# Side-chain changes in a minibinder against 5-hydroxyisourate hydrolase

Target, 5-hydroxyisourate hydrolase: MDEQTAERSHITTHILDTGTGRPASGVKATLEANSASGWQEIGSQITDADGRIKHLGPTQVEIGRYRISFETGDYFGKQGTETFFPAVSIEFYVSDVAEHYHVPLLISPFAYSTYRGS

Starting binder, 77 residues: HMSRAERRRERLKRELRRLARRMAALYAAGLRSAAARRRHIELFERFARTFRALVEEMQAGDEEDVDDFWDNFLFVQ

Here is the predicted structure of the unmutated complex.
């Protein structure tokens, strides 16, 4: 029942730049689904001013394995910041299609962390 | 009026804000040396552990305020 914004994708993310203490705006993320022929891209978007992607792929996905790849190297590079990571990729399962899957990312130039959000 | 669980969540949120301010200050001073980078990574690891504890605390209770924390996680002053 949530409502008027029924365009939210089944999989969403939110990125916090812990080095600045602010959301990481302008980070490109690519969502892929695993299939018999390998990984297939099913969505790509850039984080908004609040560091969120609300429309990353379909509004409904099937049970399976998924991967979000974040272009964090380009993000830090635009700031002139050296980083150890050219990109970050997070693989996860969707095991219940009735649940929403939020996969946030905490980044800094030399470390990152993820968890299953809500 | 706050429950014990809510008080614990608020303590974790305060610690996260404190760690983020320290990381931001260290980042603004530059990460030019291995020592500075190691110190920044140490603060990040404390932040990540504390953040995970907050998320677990919210999942163990009735919580939808992880998004509220993100929306109000601003240090603009």

The target site spans strands bearing Leu16, Leu106, Ser108 and Ser113, and loops bearing Thr18, Pro109, Phe110 and Tyr115. The binder lays helix 2 across these strands, while helix 1 reaches target Gly19 and Gln79 and helix 3 lies near target His14 and Arg52. All structures and outcomes here are predicted, with no input from binding measurements.

Each trial modifies the working design, the best binder so far.

## Trial 1: Y27R

Binder Tyr27, in helix 1, rests against target Gly19, Thr20, Thr81 and Pro109 and hydrogen-bonds to Gln79 and Thr81. With arginine, predicted affinity is higher, and the change is kept. Arg27 retains the Gln79 bond, touches target Phe76 and forms a salt bridge with Asp17. That charge pairing, unavailable to tyrosine, probably explains the gain.

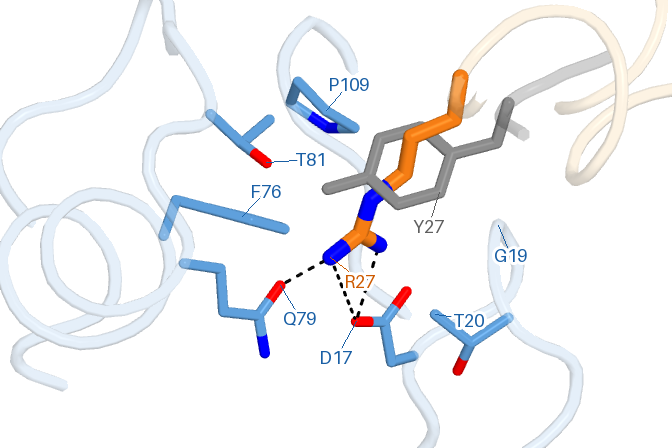
Y27R, with the old side chain gray, the new one orange and target residues, including Asp17 and Gln79, blue. Throughout, dashed lines are the polar contacts of just the one model drawn; some don't hold up in repeat predictions, and the text doesn't count them.

## Trial 2: L31E+F44L

Binder loop residue Leu31 touches target Pro109 and Phe110, while Phe44 in helix 2 covers target Thr18, Leu106 to Ser108 and Ala111 to Ser113. The pair scores far below the working design and is dropped. The binder cannot be placed reliably, so new contacts are unknown. Losing the ring or putting a charge beside nonpolar residues could each be responsible.

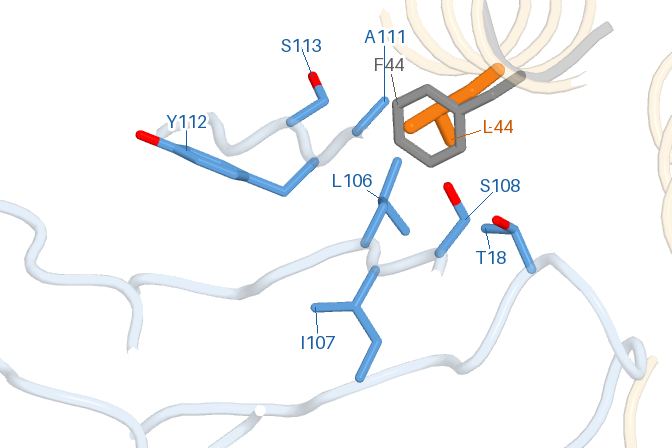
F44L with target Thr18, Leu106, Ser108 and Ser113.

## Trial 3: H40N+W70N

Binder His40, in helix 2, grazes target Ser108 and Pro109; Trp70, in helix 3, lies against target His14, Leu16 and Leu106. This variant scores above the working design and replaces it. Asn40 only brushes the target, and Asn70 has no lasting partner. The contacts do not explain the gain, and neither change can be credited alone.

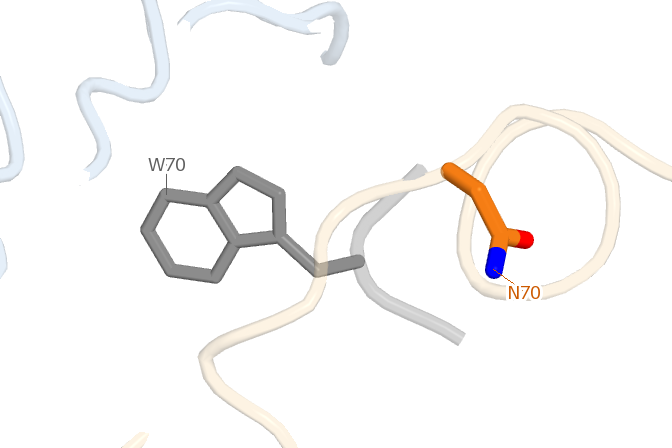
W70N, with the old binder laid onto the new pose and no target residue close enough to draw.

## Trial 4: F44H+N70F

Binder Phe44 covers the target strands around Ser108, whereas Asn70 is free. Predicted affinity is about the same after both changes, so neither is kept. His44 preserves most of the packing and hydrogen-bonds to target Ser108 and Ser113, and Phe70 touches target His14. Histidine appears able to stand in for phenylalanine, although opposing effects could be cancelling.

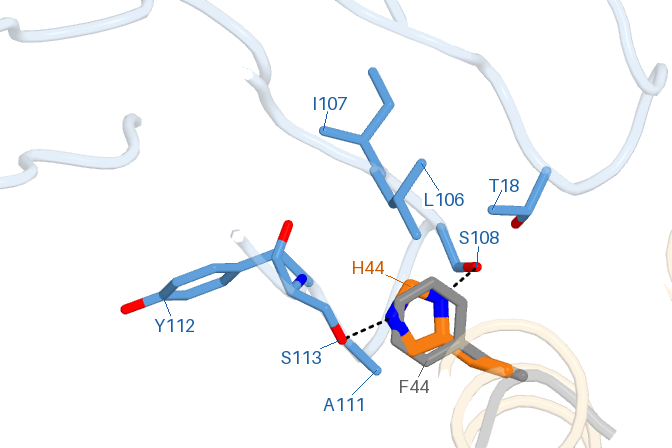
F44H amid target Leu106, Ser108, Tyr112 and Ser113.

## Trial 5: D67E+N70F

In binder helix 3, Asp67 skims target Ser118 and Asn70 has no stable contact. The variant scores level with the working design, which stands. Glu67 hydrogen-bonds to target His14 and His102 and pairs with target Arg52, while Phe70 meets target His14 to Leu16 and Leu106. Binder Asp71 also approaches target Asp50, and repulsion may offset the added contacts.

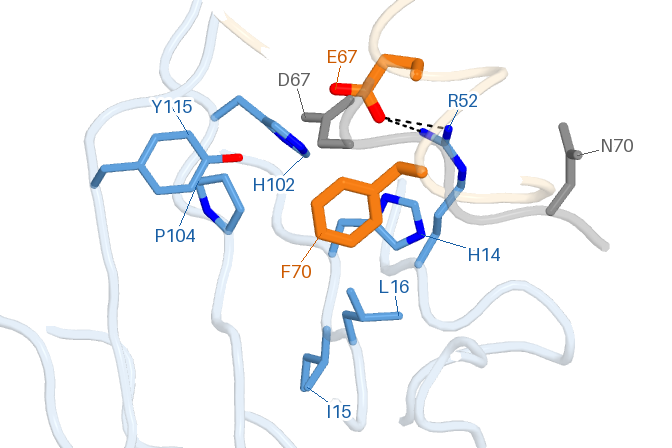
D67E+N70F near target His14, Leu16, Arg52 and His102, with the old binder laid onto the new pose.

## Trial 6: F44V+D67S

Binder Phe44 packs broadly across the strands, while Asp67 hardly reaches target Ser118. Predicted affinity is far lower, and both changes are discarded. No dependable binding arrangement emerges. Valine is probably too short to replace the ring, though its effect is not isolated.

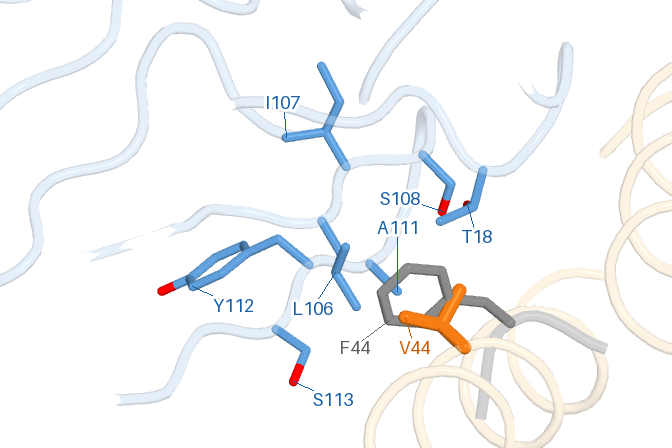
F44V with target Leu106, Ala111 and Ser113.

## Trial 7: R27L

Binder Arg27 pairs with target Asp17, bonds to Gln79 and touches Gly19, Thr81 and Pro109. Leucine scores far below it, so arginine stays. Leu27 makes only glancing contact with Thr81 and Pro109, and a backbone hydrogen bond between binder Ala24 and target Gly19 disappears. This position seems to need reach and polar groups that leucine lacks.

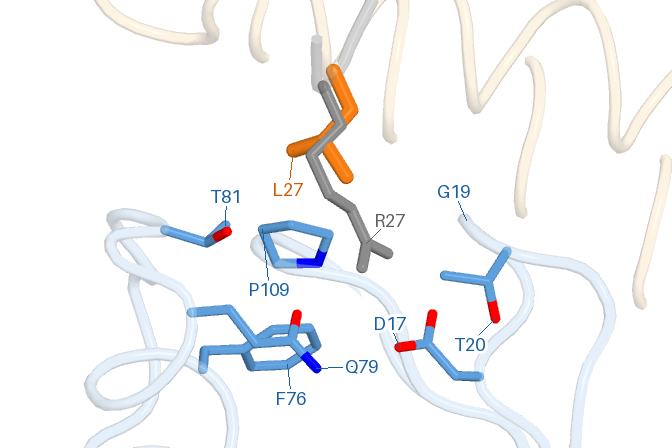
R27L beside target Asp17, Gln79, Thr81 and Pro109.

## Trial 8: D67E

Binder Asp67, marginally in contact with target Ser118, is lengthened by one carbon. Predicted affinity is essentially unchanged, and aspartate remains. Glu67 leans on target His102 without the polar bonds of trial 5, suggesting that this contact adds little.

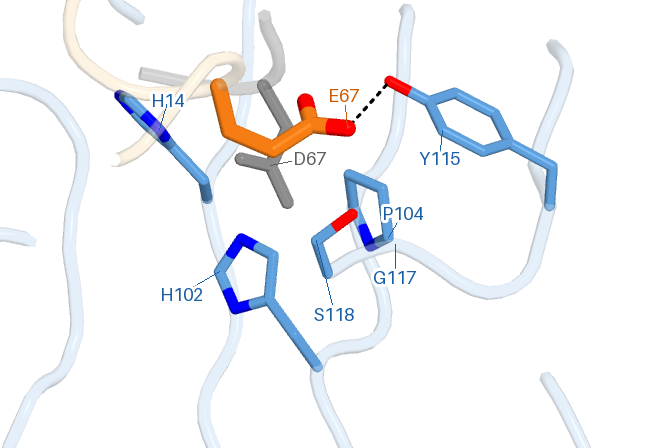
D67E near target His14, His102 and Ser118.

## Trial 9: M23L+F44H

Binder Met23, in helix 1, touches target Thr18, and binder Phe44 spans Thr18 and the strands. Together the changes give higher predicted affinity, and both are carried forward. Leu23 still meets Thr18. His44 hydrogen-bonds to target Ser108 and to the side chain and backbone of Ser113. Binder Asn40 also bonds to the backbone of target Phe110, and binder Arg52 contacts target Tyr115.

A polar ring plausibly suits this serine-lined surface. However, F44H brings no gain alongside N70F in trial 4, so the credit belongs to the pair.

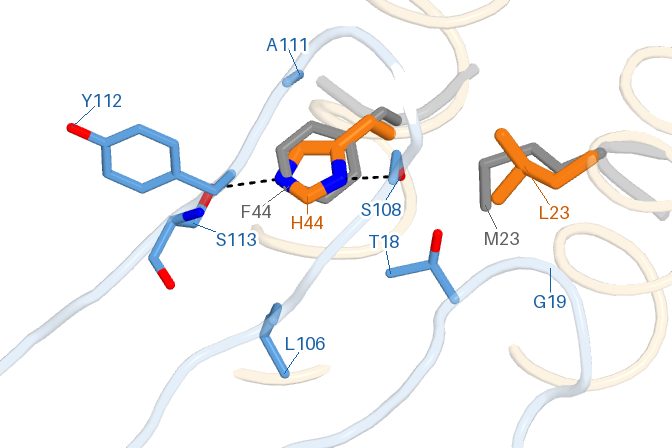
M23L+F44H with target Thr18, Ser108 and Ser113.

## Trial 10: L23R+Q77S

Binder Leu23 sits against target Thr18, and the terminal Gln77 brushes target Arg22. The result scores far below the working design and is set aside. Arg23 hydrogen-bonds to target Thr18 and Ser108, while Ser77 has no steady partner. Partly burying a charge without a counter-charge may cost more than these bonds return, though Q77S could contribute.

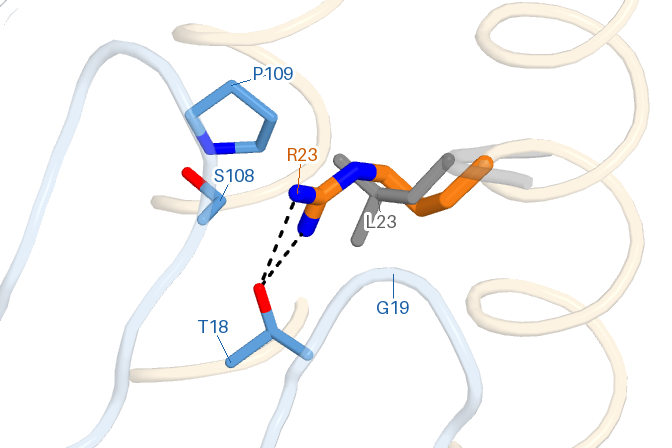
L23R beside target Thr18, Gly19 and Ser108.

## Trial 11: F73L

Binder Phe73 lies in a loop without persistent target contact. Leucine scores about the same and is not adopted. It too stays off the target, which probably explains the indifference.

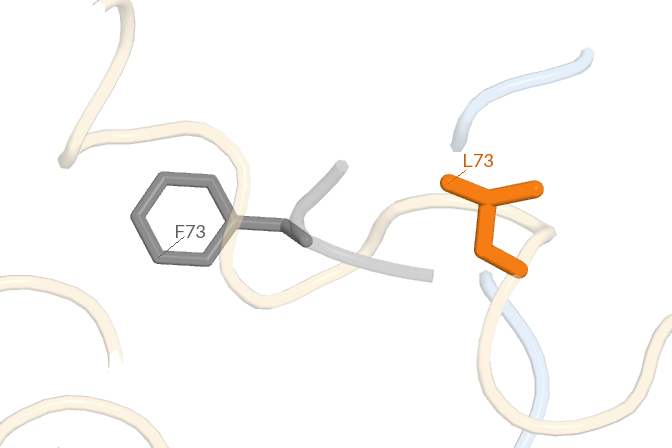
F73L, with the old binder laid onto the new pose and no target residue within drawing range.

## Trial 12: H44L+Q59V

Binder His44 bonds to target Ser108 and Ser113, and Gln59, further along helix 2, bonds to target Ser118. Predicted affinity is much lower, and the working design stands. The modelled placement is too uncertain to give contacts. Neither new side chain can hydrogen-bond, and the resemblance to trials 2 and 6 points toward the missing ring at position 44.

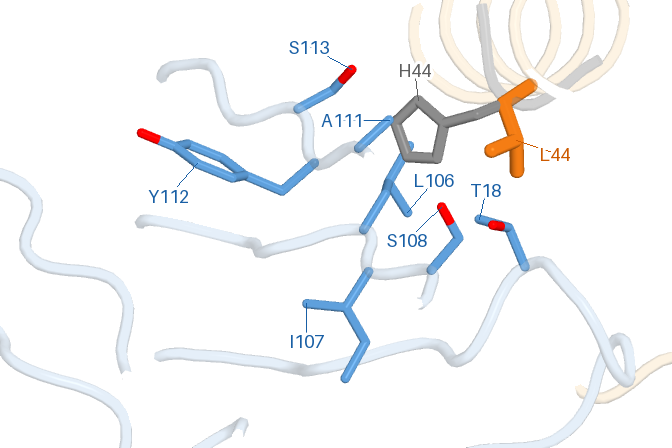
H44L with target Leu106, Ser108 and Ser113.

## Trial 13: I41V+F73H

Binder Ile41, in helix 2, contacts target Phe110 and Ala111, while binder Phe73 is unengaged. The pair leaves predicted affinity about level and is not kept. Val41 holds Phe110 but loses Ala111, and His73 finds no regular partner. A slightly smaller nonpolar residue seems tolerable at position 41.

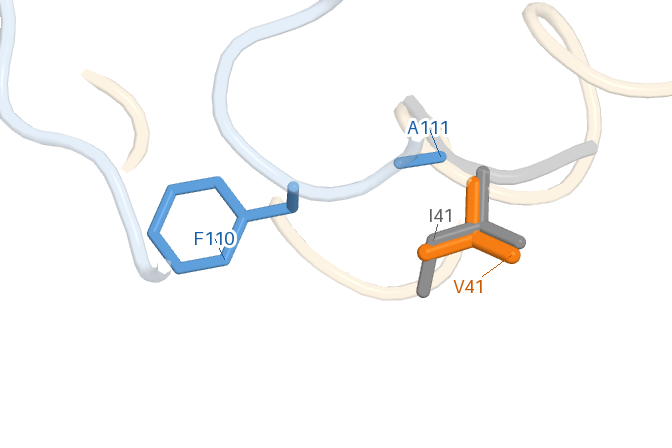
I41V next to target Phe110 and Ala111.

## Trial 14: R27Y+Q59R

Binder Arg27 engages target Asp17 and Gln79, and binder Gln59 bonds to target Ser118. This combination scores far below the working design and is rejected. Tyr27 touches target Pro109 and bonds to the Gly19 backbone, while Arg59 scarcely reaches the target. Losing the Asp17 salt bridge is a likely cause, consistent with trials 1 and 7, but the lost Ser118 bond may matter too.

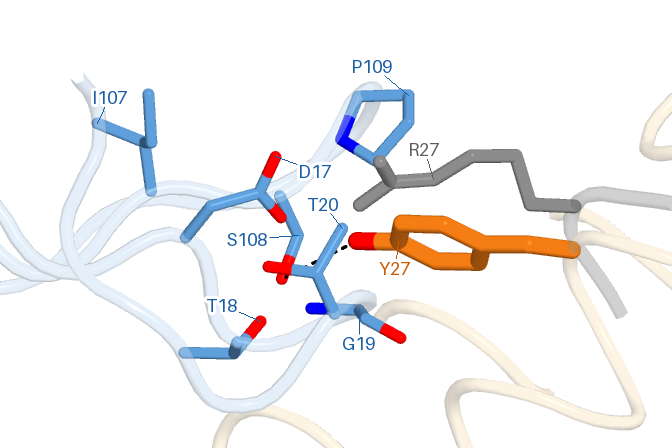
R27Y among target Asp17, Gly19 and Pro109.

## Trial 15: A48Q+N70H

Binder Ala48, in helix 2, lightly touches target Leu106 and Ser113, and Asn70 now grazes target Arg52. Predicted affinity is lower, so neither change stays. Gln48 presses against Leu106 and Ser113. His70 contacts target Tyr115, which binder Arg52 leaves, and binder Gln59 loses its bond to target Ser118. The new contacts may displace more useful ones.

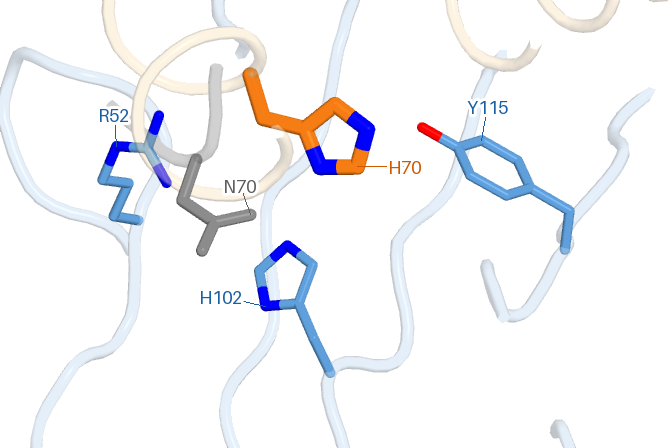
N70H near target Arg52, His102 and Tyr115, with the old binder laid onto the new pose.

## Trial 16: L31V+F51I

Binder Leu31 covers target Pro109 and Phe110; Phe51, in helix 2, covers target Leu16 and Leu106. The smaller pair scores far below the working design and is dropped. Val31 retains only Phe110, and Ile51 keeps Leu106 but trades Leu16 for target Tyr115. Poorer nonpolar coverage at either position could explain the loss.

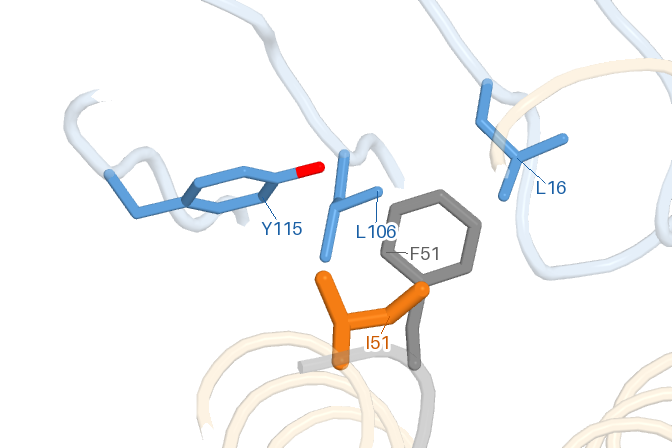
F51I with target Leu16, Leu106 and Tyr115.

## Trial 17: L23N+F51L

Binder Leu23 meets target Thr18, and binder Phe51 bridges target Leu16 and Leu106. Predicted affinity is lower with these changes, and they are not kept. Asn23 shifts to target Gly19, Leu51 reaches only Leu106, and binder Arg27 loses its bond to target Gln79. Uncovering Leu16 may again be costly, though the two changes cannot be separated.

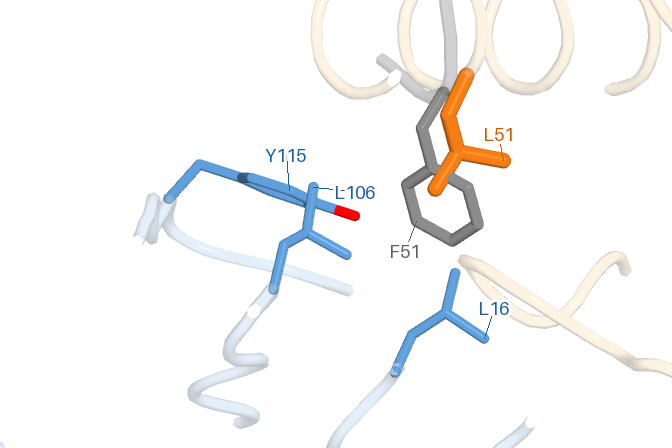
F51L beside target Leu16, Leu106 and Tyr115.

## The resulting design: M23L+Y27R+H40N+F44H+W70N

The best design combines the changes from trials 1, 3 and 9. Its predicted affinity is far higher than that of the starting binder, and its interface is modelled with confidence.

Final binder: HMSRAERRRERLKRELRRLARRLAALRAAGLRSAAARRRNIELHERFARTFRALVEEMQAGDEEDVDDFNDNFLFVQ

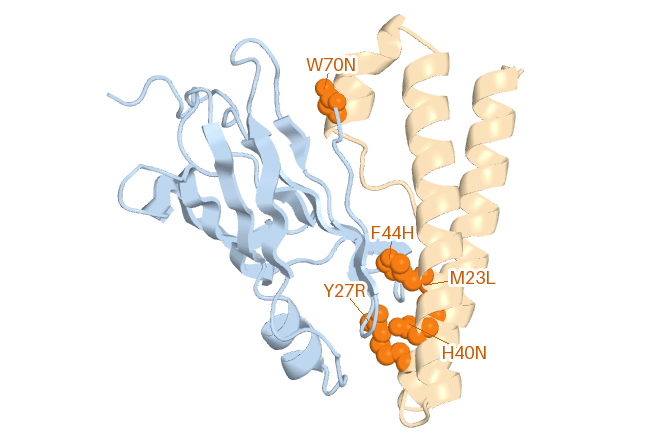
The whole final complex, with the target pale blue, the binder pale orange and side chains that differ from the start as orange spheres.

## What the target wants from a binder

The predictions favor arginine at binder position 27, reaching target Asp17 and Gln79; single changes support this directly. At position 44 they favor a flat ring, either phenylalanine or histidine, the latter bonding to target Ser108 and Ser113. Every variant with leucine or valine there scores far below its working design, although each carries a second change.

Paired changes also suggest nonpolar coverage: binder Leu23 on target Thr18, binder Leu31 on target Pro109 and Phe110, and binder Phe51 across target Leu16 and Leu106. Extra contacts from binder positions 67 and 70 bring no predicted gain, and position 73 is tolerant. Overall, the predictions favor preserving the salt bridge and central ring, while avoiding charged or polar residues at 23 and smaller side chains at 31 and 51.